# Changing a nanobody against a gammaproteobacterial CARD domain-containing protein

Target, a CARD domain-containing protein from unclassified Gammaproteobacteria: MLMKLIRGGKRTASINEQDWRFVQQGLNQCLASGFITEAERRRIMKYLETNERVEVAVRSLMTGSRSVNSFILSLLQAADDSQLRNDS

Starting nanobody, numbered sequentially along the chain: QVQLVESGGGLVQAGGSLRLSCAASGSILSDGIMGWYRQAPGKERELVAAIDVVDGTTYYADSVKGRFTISRDNAKNTVYLQMNSLKPEDTAVYYCAAFDFEEFEIYWGQGTQVTVSS

In silico complex, binder last:
């Protein structure tokens, strides 16, 4: 399911399906509250699916080592930066 | 229950500077994000800058990077947006917002007008 959406066939090696669903639910709540737009949600999802360093960030969130706040802000910034690199 | 009061908006010439302030009152947001959105007539509201109230992690939209700086005074529960090198396209109503992800609640200020003339 999620692996079919990852461009180029790359796997998110250490993010299991349960953790992935948890992250998606959190992003959906951010969308519903108005914190992010649907376009921003799509950019964040693309970044998560294609960036191998995201593993550490997701583990820190799931273990409670990192707050939801800094996780979301860092994701939004990283997704924007990644899009700029791809577009240039 | 968080109440947000913006101040510092106004009319300024292109190239000028303004500093917006947002004071939070009522329940103190001990864990969350404060930020600034803007909305120009006929356009969607967009996130301009945000800051984590705990660790100070920031976000900036590409359109304002290098020109705008968000900061927080923890003692005063106040967030600032320093806007430098202002352009006519920065003209908008600027809204302060606070996000409480523990309750998944967002709180909005009433907005302050910023107008940049050429």
């Amino acid at each position: 399911m999620l692996m079919k959406l990852i461009r180029g066939g790359k796997r998110t090696a250490s993010i299991n399906e349960q953790d992935w669903r948890f992250v998606q639910q959190g992003l959906n709540q951010c969308l519903a509250s108005g914190f992010i737009t649907e376009a921003e949600r799509r950019r964040i999802m693309k970044y998560l699916e294609t960036n191998e360093r995201v593993e550490v960030a997701v583990r820190s969130l799931m273990t409670g080592s990192r707050s939801v706040n800094s996780f979301i802000l860092s994701l939004l910034q990283a997704a924007d930066d990644s899009q700029l690199r791809n577009d240039s | 229950q968080v109440q947000l009061v913006e101040s510092g908006g106004g009319l300024v010439q292109a190239g000028g500077s303004l500093r917006l302030s947002c004071a939070a009152s009522g329940s103190i947001l001990s864990d969350g994000i404060m930020g600034w959105y803007r909305q120009a007539p006929g356009k969607e509201r967009e996130l301009v800058a945000a800051i984590d109230v705990v660790d100070g992690t920031t976000y900036y939209a590409d359109s304002v990077k290098g020109r705008f700086t968000i900061s927080r005074d923890n003692a005063k529960n106040t967030v600032y947006l320093q806007m430098n090198s202002l352009k006519p396209e920065d003209t908008a109503v600027y809204y302060c917002a606070a996000f409480d992800f523990e309750e998944f609640e967002i709180y909005w200020g009433q907005g302050t007008q910023v107008t940049v003339s050429s």

Every structure here, and every gain, loss or tie in binding, is a computational estimate and not a measurement.

## 1. Positions 52 and 55

Changing aspartate 52 to glycine and aspartate 55 to alanine in CDR2 likely gives a poorer binder than the starting design. Binder Asp52 rests against target Asn69 and hydrogen-bonds to the backbone of target Ser70, which Asp55 only grazes. The variant has no reliable pose. The lost hydrogen bond may be responsible, but the changes are not separated.

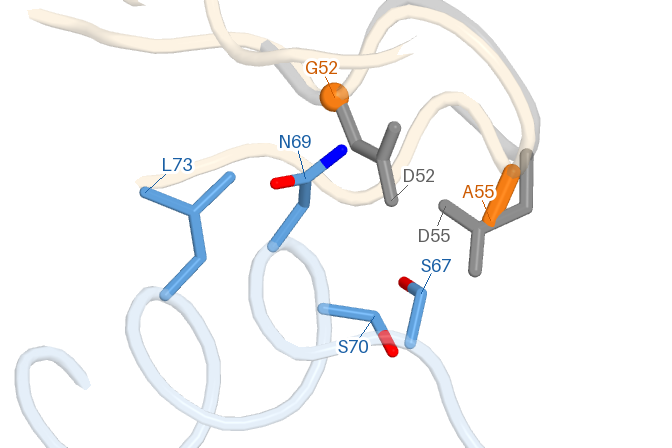
Aspartate 52 to glycine and aspartate 55 to alanine, laid onto the earlier pose near target Asn69 and Ser70, with old side chains gray, new ones orange and target residues blue. Throughout, dashed lines are the polar contacts of just the one model drawn; the text follows the consensus of the predictions, so the two can differ.

## 2. Position 101

With phenylalanine 101 changed to threonine, affinity probably rises far above that of the starting design. This CDR3 residue gives up contact with target Val68 to pack against and hydrogen-bond with target Asn69, while binder Phe104 gains target Cys30. A small hydroxyl-bearing side chain appears to suit the neighboring amide better than a bulky ring. The change is kept.

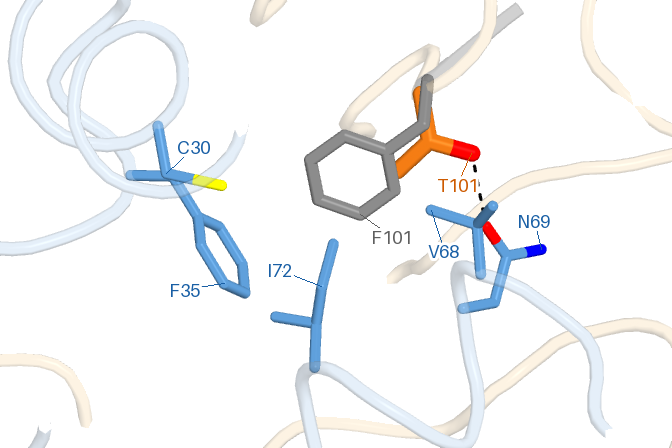
Phenylalanine 101 to threonine, with target Val68 and Asn69.

## 3. Position 99

The phenylalanine 99 to isoleucine variant is predicted to bind the target worse than the best design so far. The CDR3 ring lies against target Cys30, Ser33 and Phe35, whereas isoleucine reaches only Phe35. Binder Phe104 also loses target Cys30. Isoleucine is hydrophobic too, so shape and reach seem to matter, and Phe99 stays.

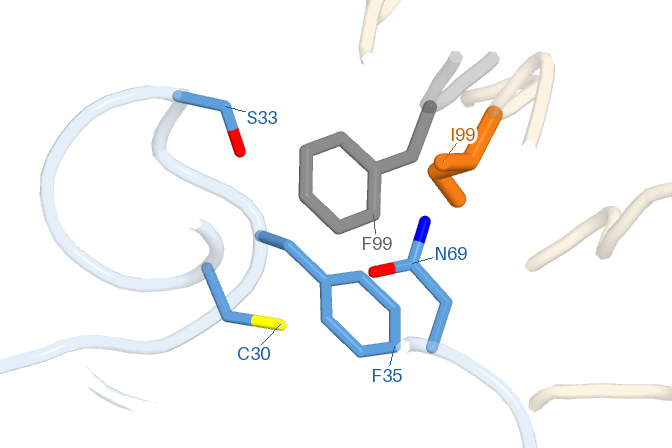
Phenylalanine 99 to isoleucine, with target Cys30, Ser33 and Phe35.

## 4. Position 104

Once phenylalanine 104 is changed to serine, binding is expected to stay about level with the best design so far. The ring's packing on target Gln29 and Cys30 dwindles to a brush with Gln29 and Ser33. Several binder contacts with target Asn69 disappear, but binder Asp52 and Asp55 gain contacts with target Ser70, perhaps compensating. The change is not adopted.

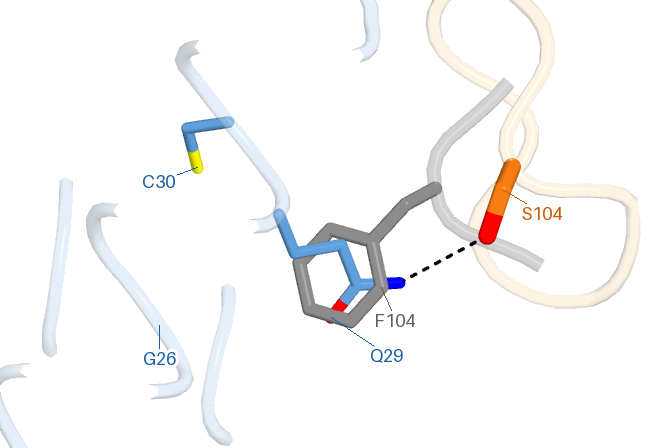
Phenylalanine 104 to serine, with target Gln29 and Cys30.

## 5. Positions 105 and 106

Glutamate 105 to threonine and isoleucine 106 to proline together likely make a better binder than the best design so far. Neither side chain at 105 touches the target steadily, while residue 106 moves from target Phe35 to Ser33.

The pose shifts. Binder Asp31 and Asp52 form salt bridges with target Arg66, and the backbone of binder Leu47 hydrogen-bonds to target Glu40. Hydrogen bonds to target Asn69 and Ser67 are lost. Proline restricts the backbone and may reshape CDR3 to allow the new charge pairing, although neither change can be credited alone. Both are kept.

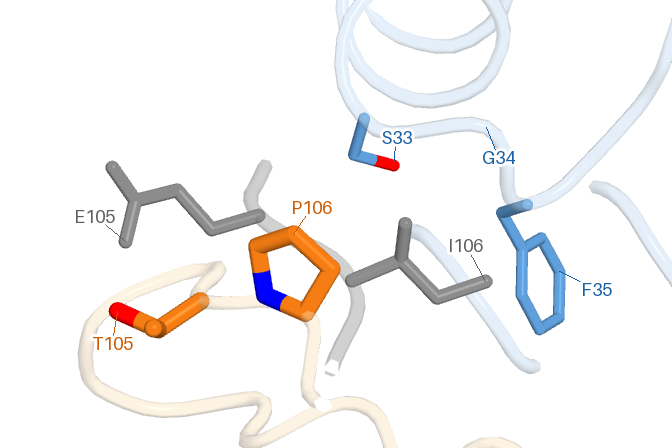
Isoleucine 106 to proline and glutamate 105 to threonine, with target Ser33 and Phe35.

## 6. Positions 99 and 103

With phenylalanine 99 changed to isoleucine and glutamate 103 to threonine, affinity probably sinks far below the best design so far. Binder Phe99 now covers target Gly34 and Phe35, but isoleucine retains only Phe35. Residue 103 makes no steady contact either way. The pose moves, breaking the Asp31 and Asp52 bridges to target Arg66 and the bond to target Glu40. Variant 3 makes the isoleucine the likelier cause, and neither change is kept.

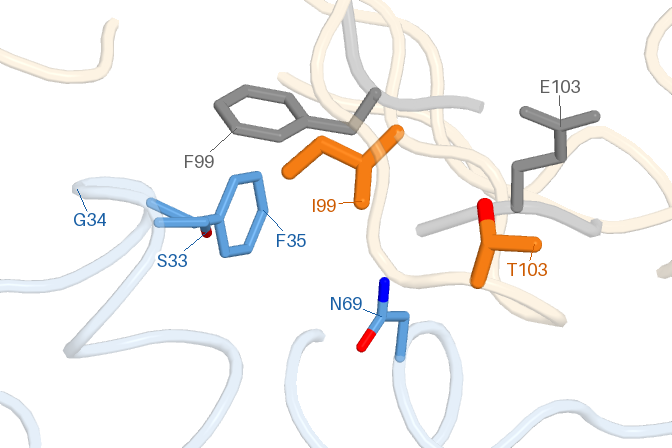
Phenylalanine 99 to isoleucine and glutamate 103 to threonine, with target Gly34 and Phe35.

## 7. Positions 52 and 102

The variant with aspartate 52 to asparagine and glutamate 102 to aspartate is predicted to bind worse than the best design so far, and is set aside. Neutral asparagine loses the salt bridge to target Arg66 and only skims target Ser70, though binder Ala50 gains target Leu73. Residue 102 has no steady contact in either form, which points toward the charge lost at 52.

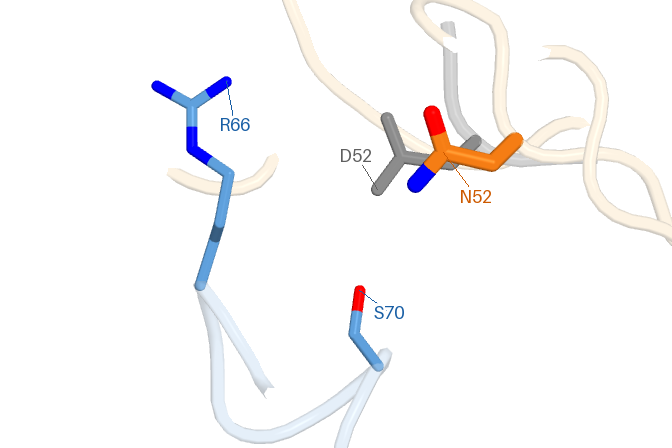
Aspartate 52 to asparagine, with target Arg66 and Ser70.

## 8. Position 54

After valine 54 is changed to phenylalanine, binding is expected to remain about level with the best design so far. Both CDR2 side chains pack against target Arg66, and binder Phe104 loses target Cys30. The site apparently has room for a ring without rewarding it, so valine stays.

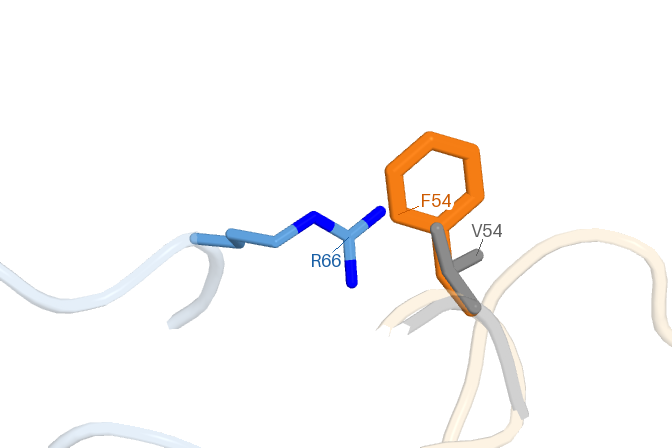
Valine 54 to phenylalanine, with target Arg66.

## 9. Positions 55 and 59

Changing aspartate 55 to leucine and tyrosine 59 to arginine likely gives a poorer binder than the best design so far. Leucine touches target Arg66 but cannot keep aspartate's salt bridge. Binder Tyr59 lies on target Leu73, Leu76 and Gln77 and hydrogen-bonds to target Asp80. In a different pose, arginine instead packs on target Phe35, bonds to its backbone and pairs with target Glu40. These contacts apparently do not repay the combined losses, and both changes are dropped.

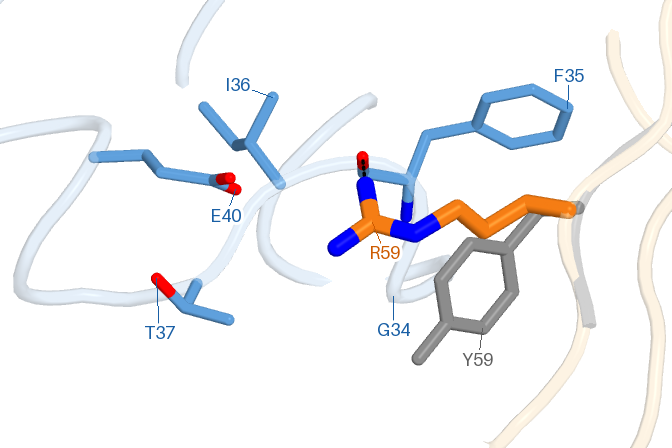
Tyrosine 59 to arginine, with the old binder laid onto the new pose near target Phe35 and Glu40.

## 10. Positions 33 and 99

With isoleucine 33 changed to threonine and phenylalanine 99 to leucine, affinity probably falls far below the best design so far. Binder Ile33, in CDR1, packs against target Phe35, Asn69, Ser70 and Leu73, and binder Phe99 shares Phe35. No dependable pose emerges, perhaps because shrinking both residues leaves that ring poorly covered. Neither change is kept.

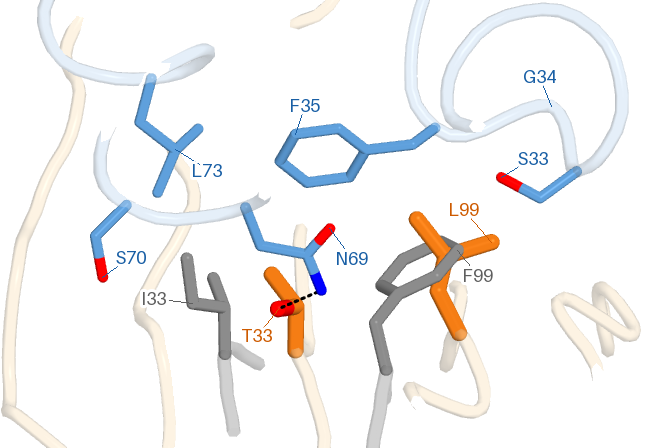
Isoleucine 33 to threonine and phenylalanine 99 to leucine, with target Phe35, Asn69 and Leu73.

## 11. Positions 52 and 101

The variant with aspartate 52 to asparagine and threonine 101 to asparagine is predicted to bind worse than the best design so far, and is not retained. Residue 52 trades its bridge with target Arg66 for a hydrogen bond to target Ser70, while residue 101 still rests on target Ser67. Binder Phe104 and Trp108 also lose packing. The missing charge is again a suspect.

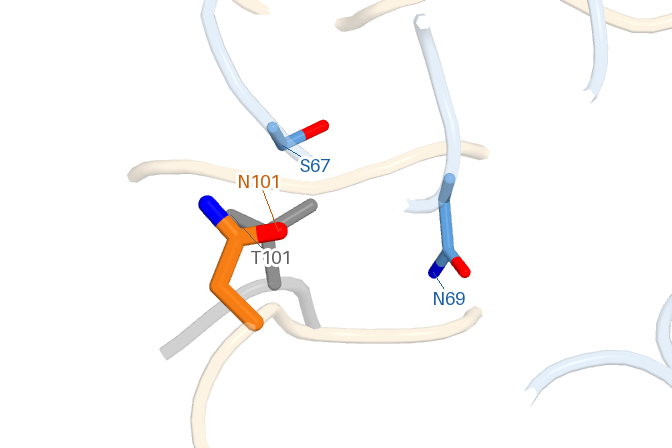
Threonine 101 to asparagine, with target Ser67 and Asn69.

## 12. Position 33

Once isoleucine 33 is changed to tyrosine, binding is expected to decrease relative to the best design so far. Tyrosine touches the same target residues, Phe35, Asn69, Ser70 and Leu73, so the contacts do not explain the decline. The larger ring may fit less comfortably, and isoleucine stays.

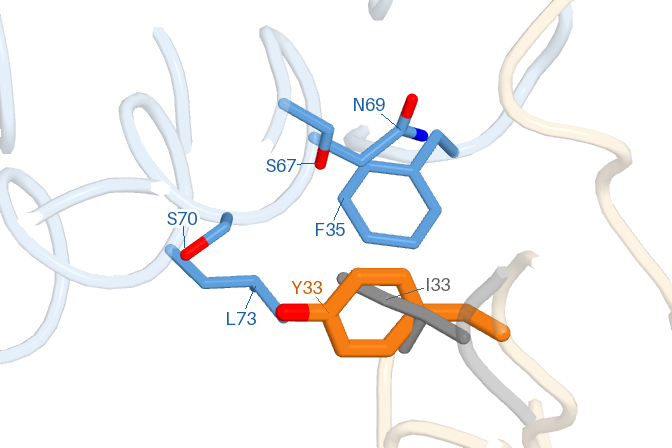
Isoleucine 33 to tyrosine, with target Phe35, Asn69, Ser70 and Leu73.

## 13. Positions 33 and 58

Isoleucine 33 to lysine with threonine 58 to leucine likely makes a far poorer binder than the best design so far. The variant cannot be placed reliably and is discarded. Binder Thr58 has no steady target contact, so the more plausible cause is lysine, which would put a charge beside hydrophobic target Phe35 and Leu73.

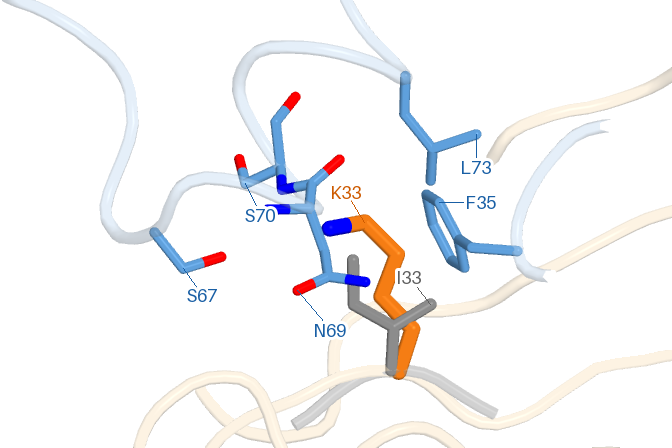
Isoleucine 33 to lysine, laid onto the earlier pose near target Phe35 and Leu73.

## 14. Position 52

With aspartate 52 to asparagine alone, affinity probably drops below the best design so far. Asparagine hydrogen-bonds to target Ser70 but gives up the bridge to target Arg66, and binder Asp31 and Val54 lose that arginine too. Because the side chains are similar in size, this isolated change suggests that the charge matters, and it could account for variants 7 and 11. Asp52 stays.

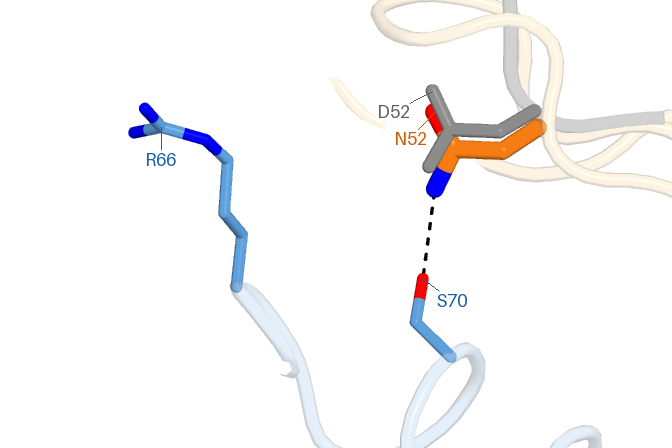
Aspartate 52 to asparagine, with target Arg66 and Ser70.

## 15. Positions 50 and 99

The variant with alanine 50 to glycine and phenylalanine 99 to alanine is predicted to bind far worse than the best design so far. It has no trustworthy pose and is dropped. Binder Ala50 only grazes target Leu73, so removing the ring from target Gly34 and Phe35 is the likelier cause, although glycine may also loosen the binder's backbone.

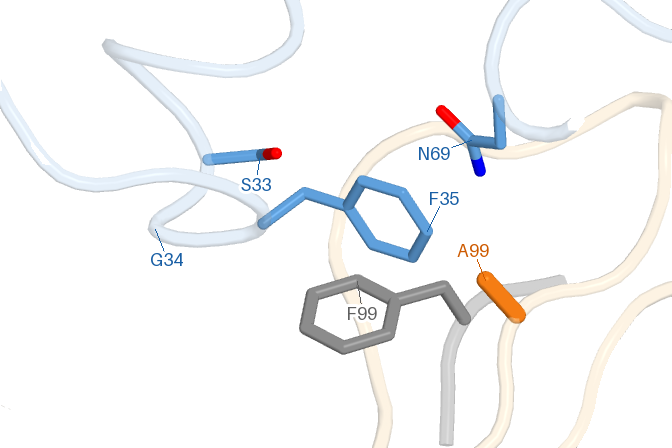
Phenylalanine 99 to alanine, with target Gly34 and Phe35.

## 16. Positions 31 and 99

Once aspartate 31 becomes glutamate and phenylalanine 99 becomes serine, binding is expected to decrease sharply relative to the best design so far. Again no reliable pose results. Glutamate retains the charge that pairs with target Arg66, whereas small, polar serine offers little to target Phe35, so suspicion falls mainly on position 99. Neither change is kept.

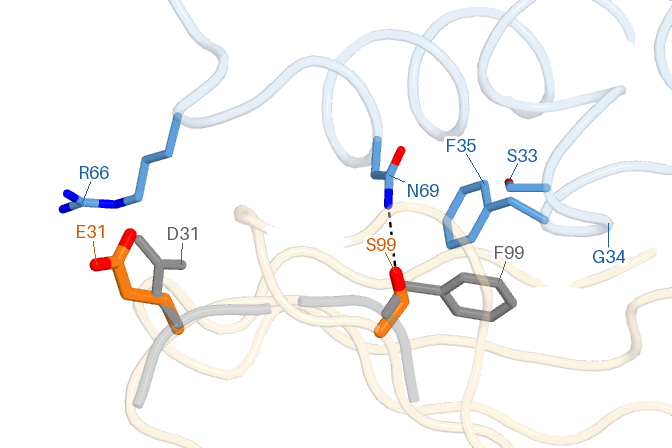
Phenylalanine 99 to serine and aspartate 31 to glutamate, with target Phe35 and Arg66.

## 17. Positions 58 and 103

Changing threonine 58 to isoleucine and glutamate 103 to threonine likely gives a better binder than the best design so far. Neither position contacts the target steadily, before or after. Elsewhere, binder Asp55 gains packing on target Arg66 and binder Thr101 on target Asn69, while binder Phe104 loses target Cys30. The benefit seems indirect and cannot be assigned to either change. Both are kept.

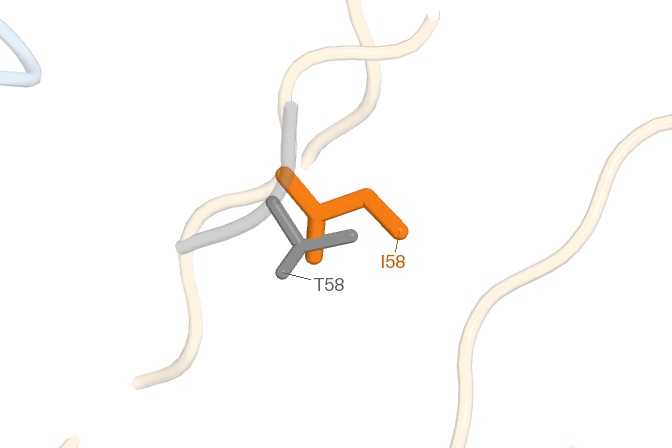
Threonine 58 to isoleucine, with no target residue close enough to be drawn.

## 18. Positions 55 and 99

With aspartate 55 changed to tryptophan and phenylalanine 99 to tyrosine, affinity probably sinks far below the best design so far. Tryptophan packs on target Arg66 without a salt bridge, and tyrosine keeps target Phe35 but exchanges Gly34 for Ser33. The pose shifts, costing binder Asp31 and Asp52 their Arg66 bridges too, and new hydrogen bonds to target Ser67 and Ser70 apparently do not compensate. Either change could be responsible, and both are dropped.

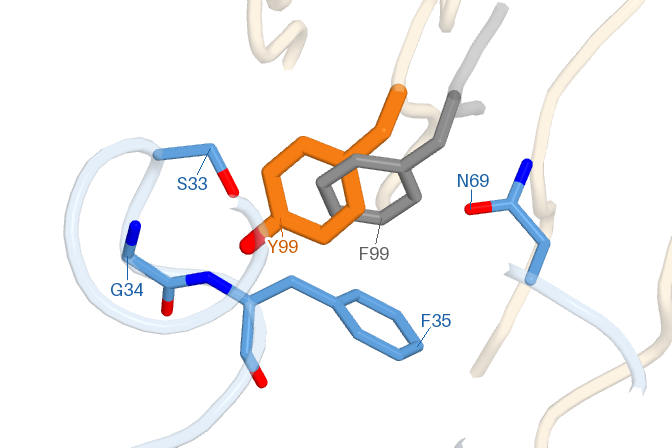
Phenylalanine 99 to tyrosine, with target Ser33, Gly34 and Phe35.

## 19. Positions 52 and 104

The variant with aspartate 52 to asparagine and phenylalanine 104 to serine is predicted to bind far worse than the best design so far. Asparagine contacts target Ser67 and Ser70 but loses the Arg66 bridge. Serine abandons the ring's packing on target Gln29, Val68 and Asn69, only skimming Ser33. The decline exceeds that of variant 14, so the ring may matter more here than in variant 4. Neither change is kept.

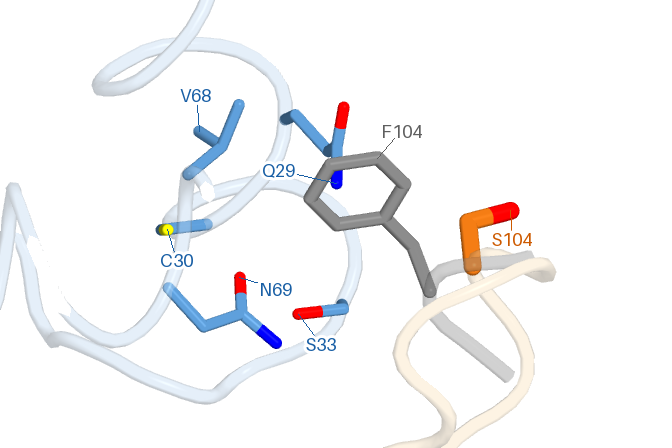
Phenylalanine 104 to serine, with target Gln29, Val68 and Asn69.

## The resulting design

Variant 17 is the best overall, carrying Ile58, Thr101, Thr103, Thr105 and Pro106. It is predicted to bind far better than the starting design, with moderate confidence in the modelled interface.

Final sequence: QVQLVESGGGLVQAGGSLRLSCAASGSILSDGIMGWYRQAPGKERELVAAIDVVDGTIYYADSVKGRFTISRDNAKNTVYLQMNSLKPEDTAVYYCAAFDTETFTPYWGQGTQVTVSS

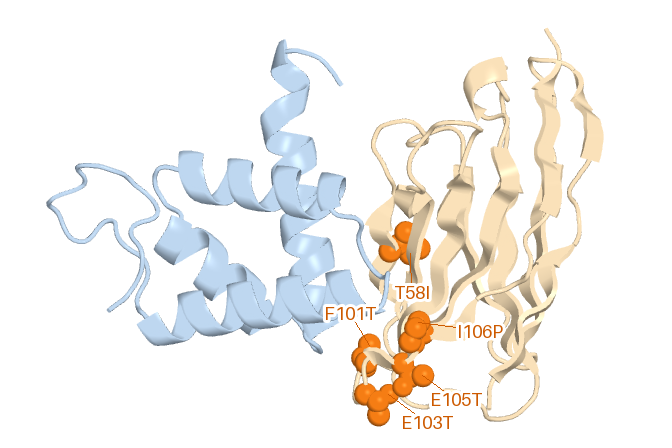
The final complex, with the target pale blue, the binder pale orange and side chains that differ from the start as orange spheres.

## What this target wants

The predictions favor hydrophobic cover for target Phe35, with phenylalanine at binder position 99 and isoleucine at 33. They also favor negative charge around target Arg66, from binder Asp31, Asp52 and Asp55, with the clearest evidence for Asp52.

Near target Ser67 and Asn69, they prefer a small, polar threonine at binder position 101. They support retaining binder Tyr59 against target Leu73, Leu76, Gln77 and Asp80, and Phe104 against target Gln29, Val68 and Asn69, though less firmly. Binder Thr105 with Pro106, and Ile58 with Thr103, are supported only as pairs.

The changes to avoid, on these predictions, are replacing binder Phe99, putting bulky or charged residues at 33, restoring the ring at 101, and removing the charges that face target Arg66.